# Side-chain replacements in a minibinder against an MqsA family antitoxin

A methionine, the very first residue of its chain, forms part of a binding site otherwise rich in aliphatic and acidic side chains. The site spans loops, strands and a helix of the target, an MqsA family antitoxin from a type II toxin-antitoxin system of Chloroflexota.

Target sequence: MICIICRQTDLIDGFTSIPLERDEFRLLIRNIPAQVCPNCGEAIVDEVAAIRLLDKAESIFEQGVMEGTHEY

Starting minibinder, 78 residues: NIRKKYEYLLNKYEPLIEGNPKIIKLIEKAKLSDIELGIILNAAHEKAEEEGGSEEEIEEKFLKILERILIKLIKKRQ

Predicted structure:
């Protein structure tokens, strides 16, 4: 599948880090399974990964952790 | 970069979402940031494209998948 952003190359299987922000909260979630563009670095996560990472972020936000790096 | 990608997807699907009151209510209930919404829009977009079909069929699948994701997220937060 060709990258929808740069349209230069096919995506490859890999991992990405996604920064998530809500109000004063800032999280970085690392090692998310994704298809990654080797040209521009943009990444696409599937439905399963999206739900898991957002559920994890919500749990961290509920704990009151304002800033941090967490693993997928 | 990530913000531009998610902004692109938001702009692409905004007219479709605005025409669906059920999806609008689910998005409001989920209380997602723009980045979080972009992540699930991207996931629904990719799944709908993978399943294929006409442009209209893909749009219909996108909305159903997006609804499914939103319901799952809201359920786990209650």
């Amino acid at each position: 599948m060709i990258c929808i952003i740069c349209r230069q190359t096919d995506l490859i299987d890999g991992f990405t880090s996604i920064p998530l922000e809500r109000d004063e909260f800032r999280l970085l979630i690392r090692n998310i399974p994704a298809q990654v563009c080797p040209n521009c670095g943009e990444a696409i996560v599937d439905e399963v990964a999206a739900i898991r990472l957002l559920d994890k972020a919500e749990s961290i936000f509920e704990q009151g952790v304002m800033e941090g790096t967490h693993e997928y | 970069n990530i913000r531009k990608k998610y902004e692109y997807l938001l702009n692409k699907y905004e007219p479709l979402i605005e025409g669906n009151p059920k999806i609008i209510k689910l998005i409001e209930k989920a209380k997602l940031s723009d980045i979080e919404l972009g992540i699930i829009l991207n996931a629904a977009h990719e799944k709908a494209e993978e399943e294929g079909g006409s442009e209209e069929e893909i749009e219909e699948k996108f909305l159903k998948i997006l609804e499914r994701i939103l319901i799952k997220l809201i359920k786990k937060r209650q």

All structures and binding effects here are computed and await experimental testing. Each mutant is made from, and compared with, the best design so far, called the template. Residues belong to the binder unless assigned to the target.

## Asn42→Gln

Following Asn42→Gln, the complex shows improved predicted binding. Both amides rest against target Ile44 from helix 3. The extra methylene may allow a better fit, although the contacts reveal no difference. This mutant becomes the template.

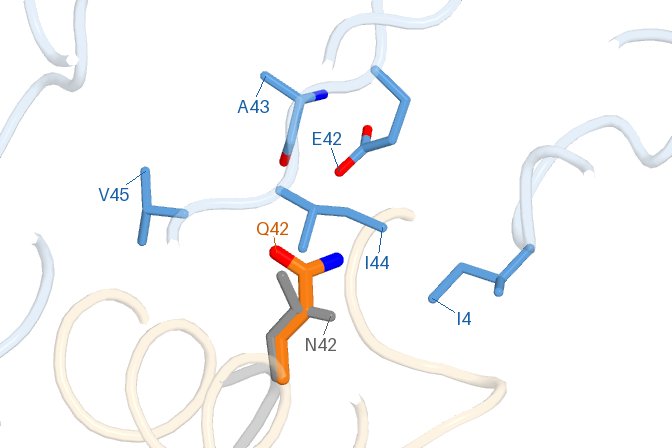
Asn42→Gln beside target Ala43, Ile44 and Val45, with the old side chain gray, the new one orange and target residues blue. Only one of the repeated predictions is pictured each time, with dashes for its possible hydrogen bonds; the text goes by what most predictions agree on, which may be fewer bonds.

## Ile40→Leu + Lys72→Pro + Arg77→His

The Ile40→Leu + Lys72→Pro + Arg77→His mutant is predicted to bind much less strongly than the template. Leu40 engages target Leu54 more fully, but positions 72 and 73 both lose target Ile51, and His77 offers target Glu58 a hydrogen bond in place of a salt bridge. Proline may distort helix 4, though its effect is not isolated. The template stands.

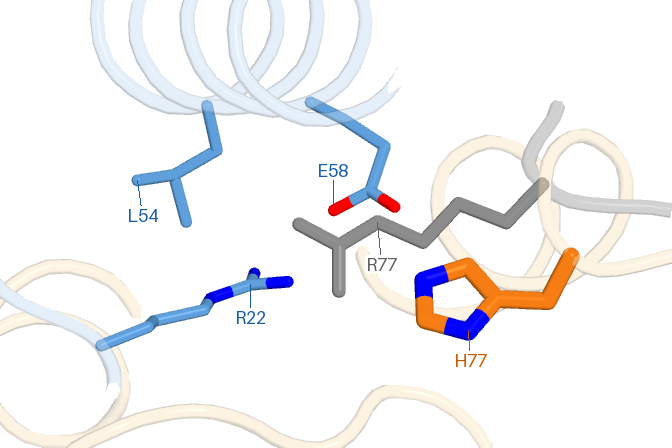
Arg77→His with target Arg22, Leu54 and Glu58.

## Ala43→His

Computationally, the binder carrying Ala43→His compares very unfavorably with the template and is discarded. Alanine in helix 3 lies against target Asp46, whereas histidine also reaches target Glu47. Some contacts form elsewhere, but Glu46 loses target Met1 and Ile69 loses target Ile51. The ring probably needs more room than exists here, shifting the neighboring packing.

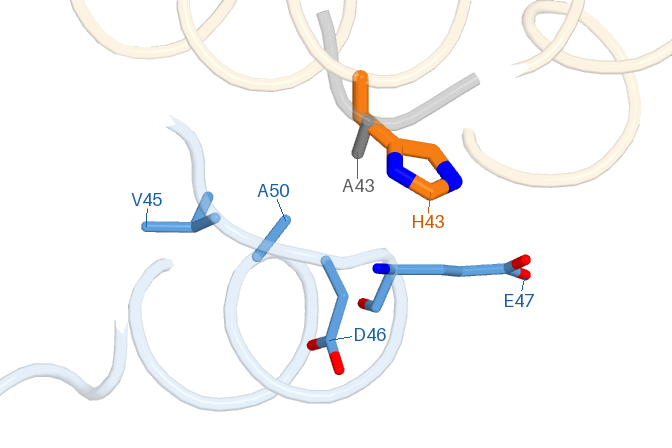
Ala43→His with target Val45, Asp46, Glu47 and Ala50.

## Ser33→Thr + Ile40→Val + Glu49→Val

With Ser33→Thr + Ile40→Val + Glu49→Val, modelled binding improves. Position 33 gives up a hydrogen bond to the backbone of target Glu21, position 40 still only grazes target Leu54, and position 49 has no stable partner before or after. These contacts do not explain the gain, although removing a negative charge may suit an acidic target. All three replacements are kept.

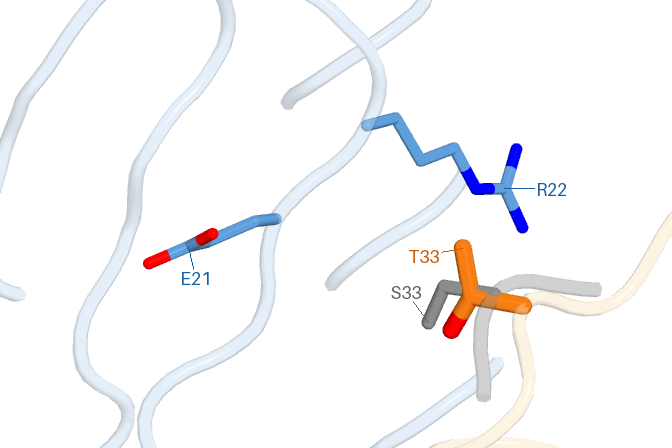
Ser33→Thr with target Glu21 and Arg22.

## Glu36→Trp + Ile69→Val

The Glu36→Trp + Ile69→Val mutant is expected to bind less strongly than the template. In the loop before helix 3, Trp36 trades a salt bridge with target Arg22 for broad packing that includes target Leu20, Ala57 and Phe61. Val69 retains target Glu47 and Ile51, but Arg77 loses its hydrogen bond to the backbone of target Leu54. The added surface apparently fails to repay the polar losses, and neither replacement is kept.

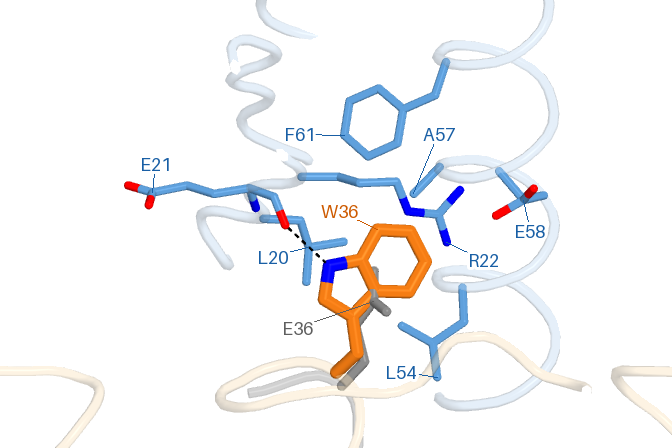
Glu36→Trp with target Leu20, Arg22, Leu54, Ala57 and Phe61.

## Ile39→Met + Leu73→Tyr

In the calculations, Ile39→Met + Leu73→Tyr fares far worse than the template and is dropped. Met39 leaves target Ile18 for target Val45, Leu53 and Leu54. Tyr73 hydrogen-bonds to target Glu58 but gives up target Ile51, and Arg77 again loses its bond to the target backbone. Branched aliphatic side chains may fit this nonpolar patch better, though either replacement could be responsible.

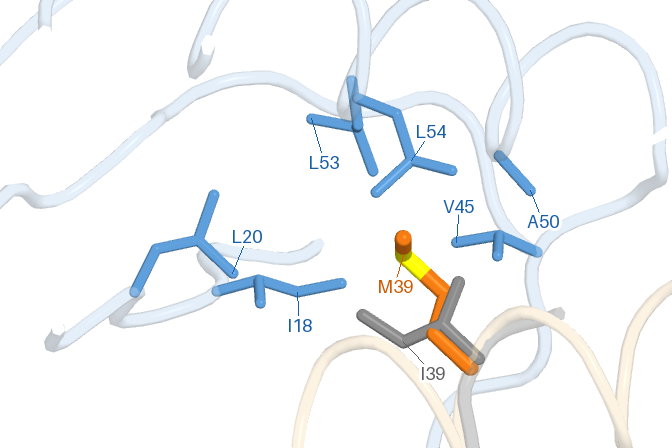
Ile39→Met with target Ile18, Val45, Ala50, Leu53 and Leu54.

## Thr33→Ile + Glu46→Arg

Following Thr33→Ile + Glu46→Arg, predicted binding improves. Ile33 merely brushes target Arg22. In helix 3, Arg46 keeps the glutamate's contacts with target Met1 and Ile44, adds target Gln35, Val45 and Asp46, and hydrogen-bonds to the backbone of target Ile44. Elsewhere, Lys5 and Leu9 gain target Ile4, and Asp34 forms a backbone hydrogen bond with target Arg22 as Glu36 loses its salt bridge there. A long cation near a target carboxylate plausibly helps, but the two replacements are tested, and carried forward, together.

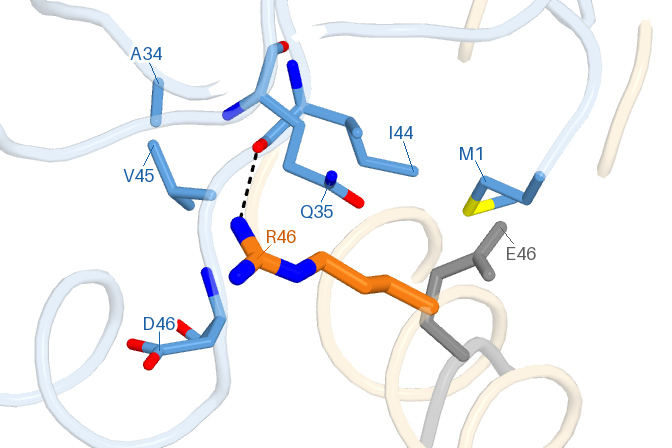
Glu46→Arg with target Met1, Gln35, Ile44, Val45 and Asp46.

## Leu73→Ile + Arg77→Asn

The model suggests that the Leu73→Ile + Arg77→Asn mutant binds less strongly than the template. Ile73 holds target Ile51 but loses target Leu54. Asn77 still touches target Glu58, yet lacks arginine's salt bridges to target Asp55 and Glu58 and its bond to the target backbone. Helix 4 seems to need reach and charge at this end, and the template is retained.

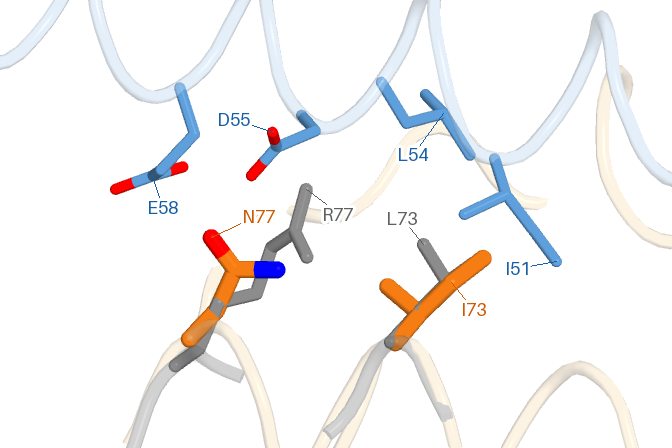
Leu73→Ile and Arg77→Asn with target Ile51, Leu54, Asp55 and Glu58.

## Lys5→Arg + Ile35→Ala + Glu36→Leu

Computed binding for Lys5→Arg + Ile35→Ala + Glu36→Leu falls far below that of the template. In helix 1, Arg5 preserves the salt bridge to target Glu42 but loses lysine's packing against target Ile4 and Ile5 and its hydrogen bond to the backbone of target Ala43. In the loop, Ala35 makes little contact and Leu36 adds target Leu54, while Asp34 loses its polar bonds to target Arg22. Either region could account for the decline, and the mutant is set aside.

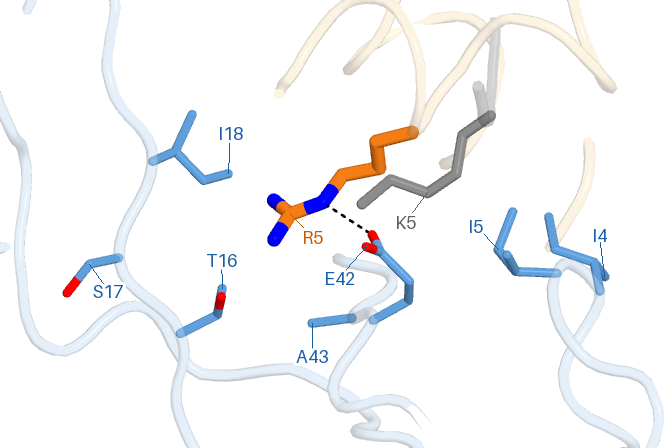
Lys5→Arg with target Ile4, Ile5, Glu42 and Ala43.

## Val40→Asn + Lys72→Tyr

After Val40→Asn + Lys72→Tyr, the complex shows severely impaired predicted binding. The binder docks differently, with Asn40 moving from the fringe of target Leu54 to target Ile44 and Val45. Tyr72 meets target Met1 and Ile4, whereas lysine pairs with target Glu47. The new contacts probably reflect displacement of the whole binder, and neither replacement is adopted.

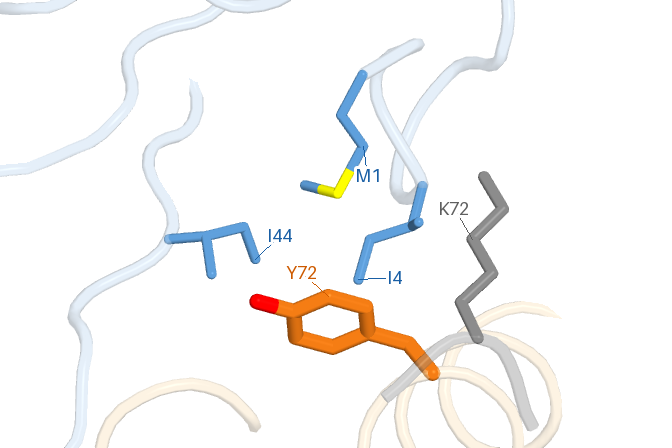
Lys72→Tyr with target Met1, Ile4 and Ile44, the old binder superimposed on the new pose.

## Lys4→Arg + Ile69→Lys

The Lys4→Arg + Ile69→Lys mutant is predicted to bind far more weakly than the template and is discarded. No reliable docking emerges, so its contacts cannot be read. In the template, Lys4 only skims target Ile5, while Ile69 in helix 4 lies against target Glu47. Placing a charge at this packing position is the likelier cause, though unproven.

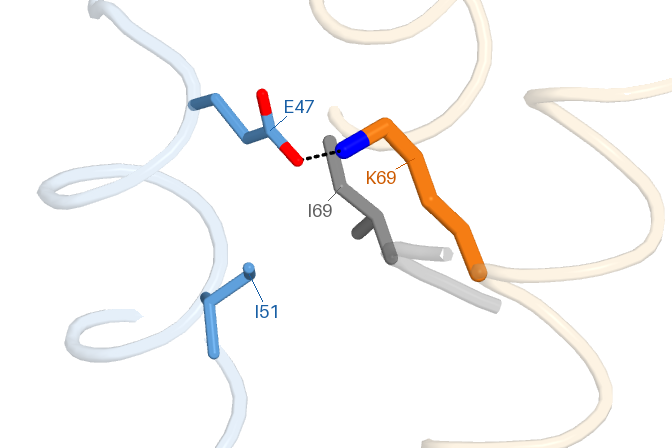
Ile69→Lys with target Glu47 and Ile51.

## Asp34→Asn + Gln42→Met + Glu50→Lys

Computationally, the binder carrying Asp34→Asn + Gln42→Met + Glu50→Lys binds comparably to the template. Asn34 stays against target Arg22 without the salt bridge or hydrogen bond. Met42 keeps target Ile44 and swaps a hydrogen bond to the backbone of target Val45 for packing, while Lys50 has no lasting partner. A more positive net charge may offset the lost bonds. The template is unchanged.

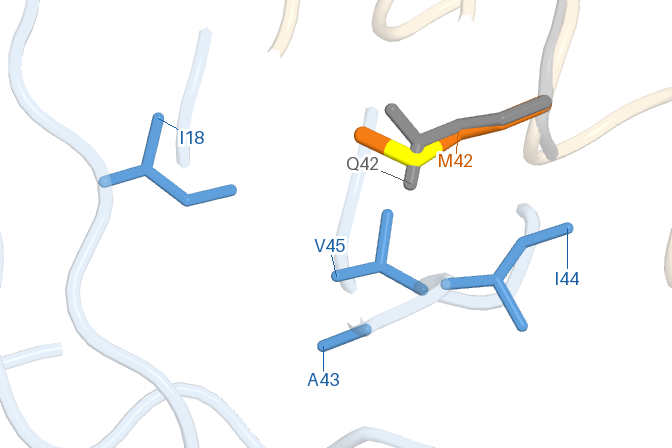
Gln42→Met with target Ile18, Ile44 and Val45.

## Ile35→Trp + Arg46→His + Glu50→Asn

Following Ile35→Trp + Arg46→His + Glu50→Asn, modelled binding is greatly impaired. Trp35 spreads over target Leu20, Glu21, Leu54 and Phe61, far beyond isoleucine's reach, and Asn50 remains peripheral. His46 hydrogen-bonds to target Gln35 but loses target Val45, Asp46 and the bond to the backbone of target Ile44. Lys5 and Tyr8 also release target Ile4. These losses appear to outweigh the new loop packing, and the mutant is dropped.

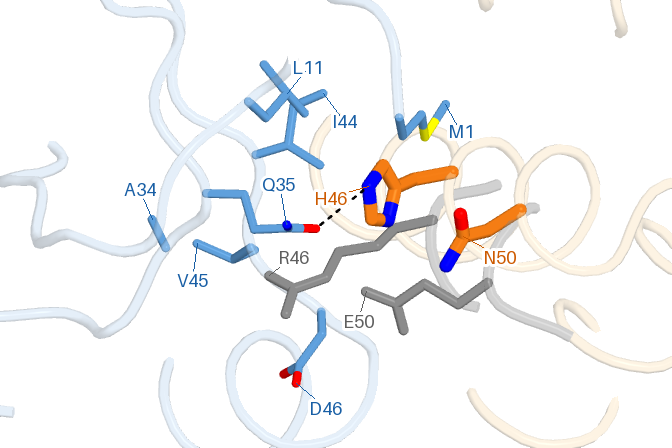
Arg46→His and Glu50→Asn with target Met1, Gln35, Ile44 and Asp46.

## Asn1→Ser + Ala43→Gly

It seems from the model that the Asn1→Ser + Ala43→Gly mutant binds more strongly than the template. Neither position changes partners: residue 1 bonds through its backbone to target Glu42, and residue 43 lightly touches target Val45, Asp46, Glu47 and Ala50. Elsewhere, Ile39, His45 and Ile69 gain target Ile18, Met1 and Ile51, respectively. Glycine may let helix 3 settle closer, consistent with histidine's poor result, though serine could contribute. Both replacements enter the template.

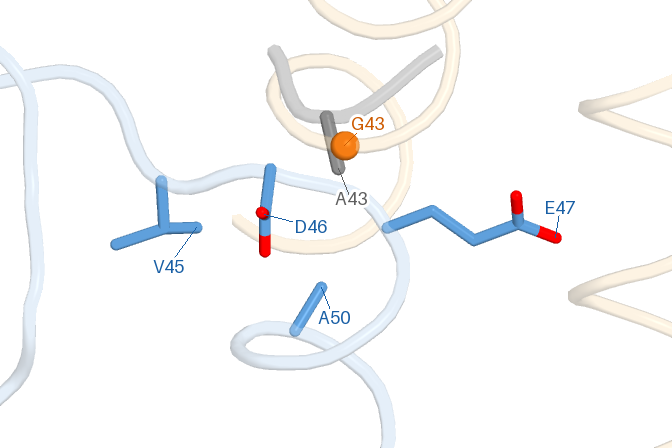
Ala43→Gly with target Val45, Asp46, Glu47 and Ala50.

## Asp34→Glu + Leu73→Arg

In the calculations, Asp34→Glu + Leu73→Arg compares very poorly with the template. Despite its conserved charge, Glu34 loses all of aspartate's contacts with target Arg22. Arg73 only grazes target Leu54 and Glu58, whereas leucine sits against target Ile51 and Leu54, a surface ill suited to a charged group. Two anchors seem to weaken at once, and the template stands.

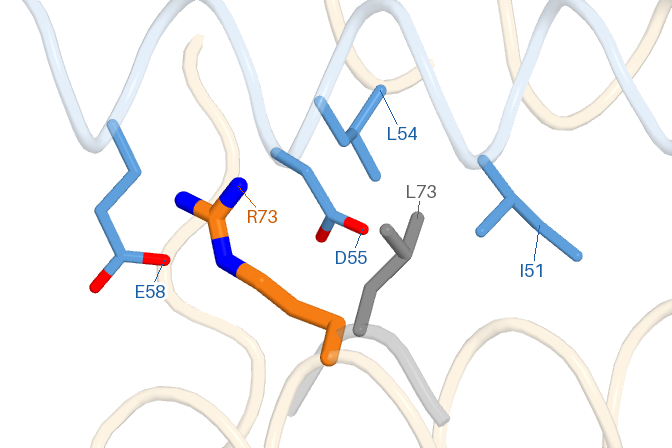
Leu73→Arg with target Ile51, Leu54, Asp55 and Glu58.

## Glu36→Tyr

With Glu36→Tyr alone, predicted binding drops sharply. Tyrosine keeps target Leu20, adds target Leu54 and hydrogen-bonds to target Glu58. However, Asp34 loses packing and its backbone hydrogen bond with target Arg22, and Lys5 loses target Ile4. As in the tryptophan and leucine mutants, a more hydrophobic residue here may disturb the loop's polar hold on the target. Glutamate is retained.

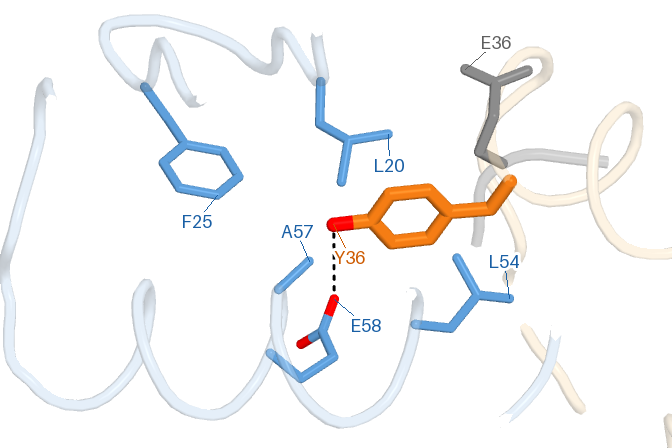
Glu36→Tyr with target Leu20, Leu54 and Glu58.

## The resulting design and what the predictions favor

The best design overall carries Asn1→Ser + Ser33→Ile + Ile40→Val + Asn42→Gln + Ala43→Gly + Glu46→Arg + Glu49→Val. Its interface is modelled with confidence, and its predicted binding is far better than that of the starting minibinder.

Final sequence: SIRKKYEYLLNKYEPLIEGNPKIIKLIEKAKLIDIELGIVLQGAHRKAVEEGGSEEEIEEKFLKILERILIKLIKKRQ

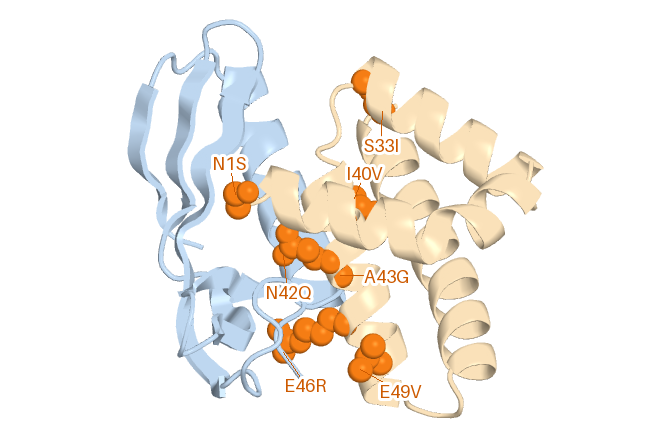
The final complex, with the target pale blue, the binder pale orange and side chains that differ from the start as orange spheres.

Around target Ile44 and Val45, the predictions favor long side chains that can both pack and bond to backbone, namely Gln42 and Arg46, although methionine at 42 appears tolerable. Position 43 is best kept very small. Lys5 joins a salt bridge to target Glu42 with packing against target Ile4 and Ile5, a combination that arginine does not reproduce.

Along the target helix, the predictions favor branched aliphatic residues at 39, 69 and 73 against target Ala50, Ile51 and Leu54. Basic residues at 68, 72, 76 and 77 border this patch, complementing target Glu47, Asp55 and Glu58. In the loop, the preferred arrangement keeps Glu36 and pairs Asp34 with target Arg22.

Single replacements argue against histidine at 43 and tyrosine at 36. Combined replacements argue, less directly, against proline in helix 4, charge at 69 or 73, and large hydrophobic additions to the loop. On this target, extra contact at one position often comes with weaker predicted binding when established contacts elsewhere are lost.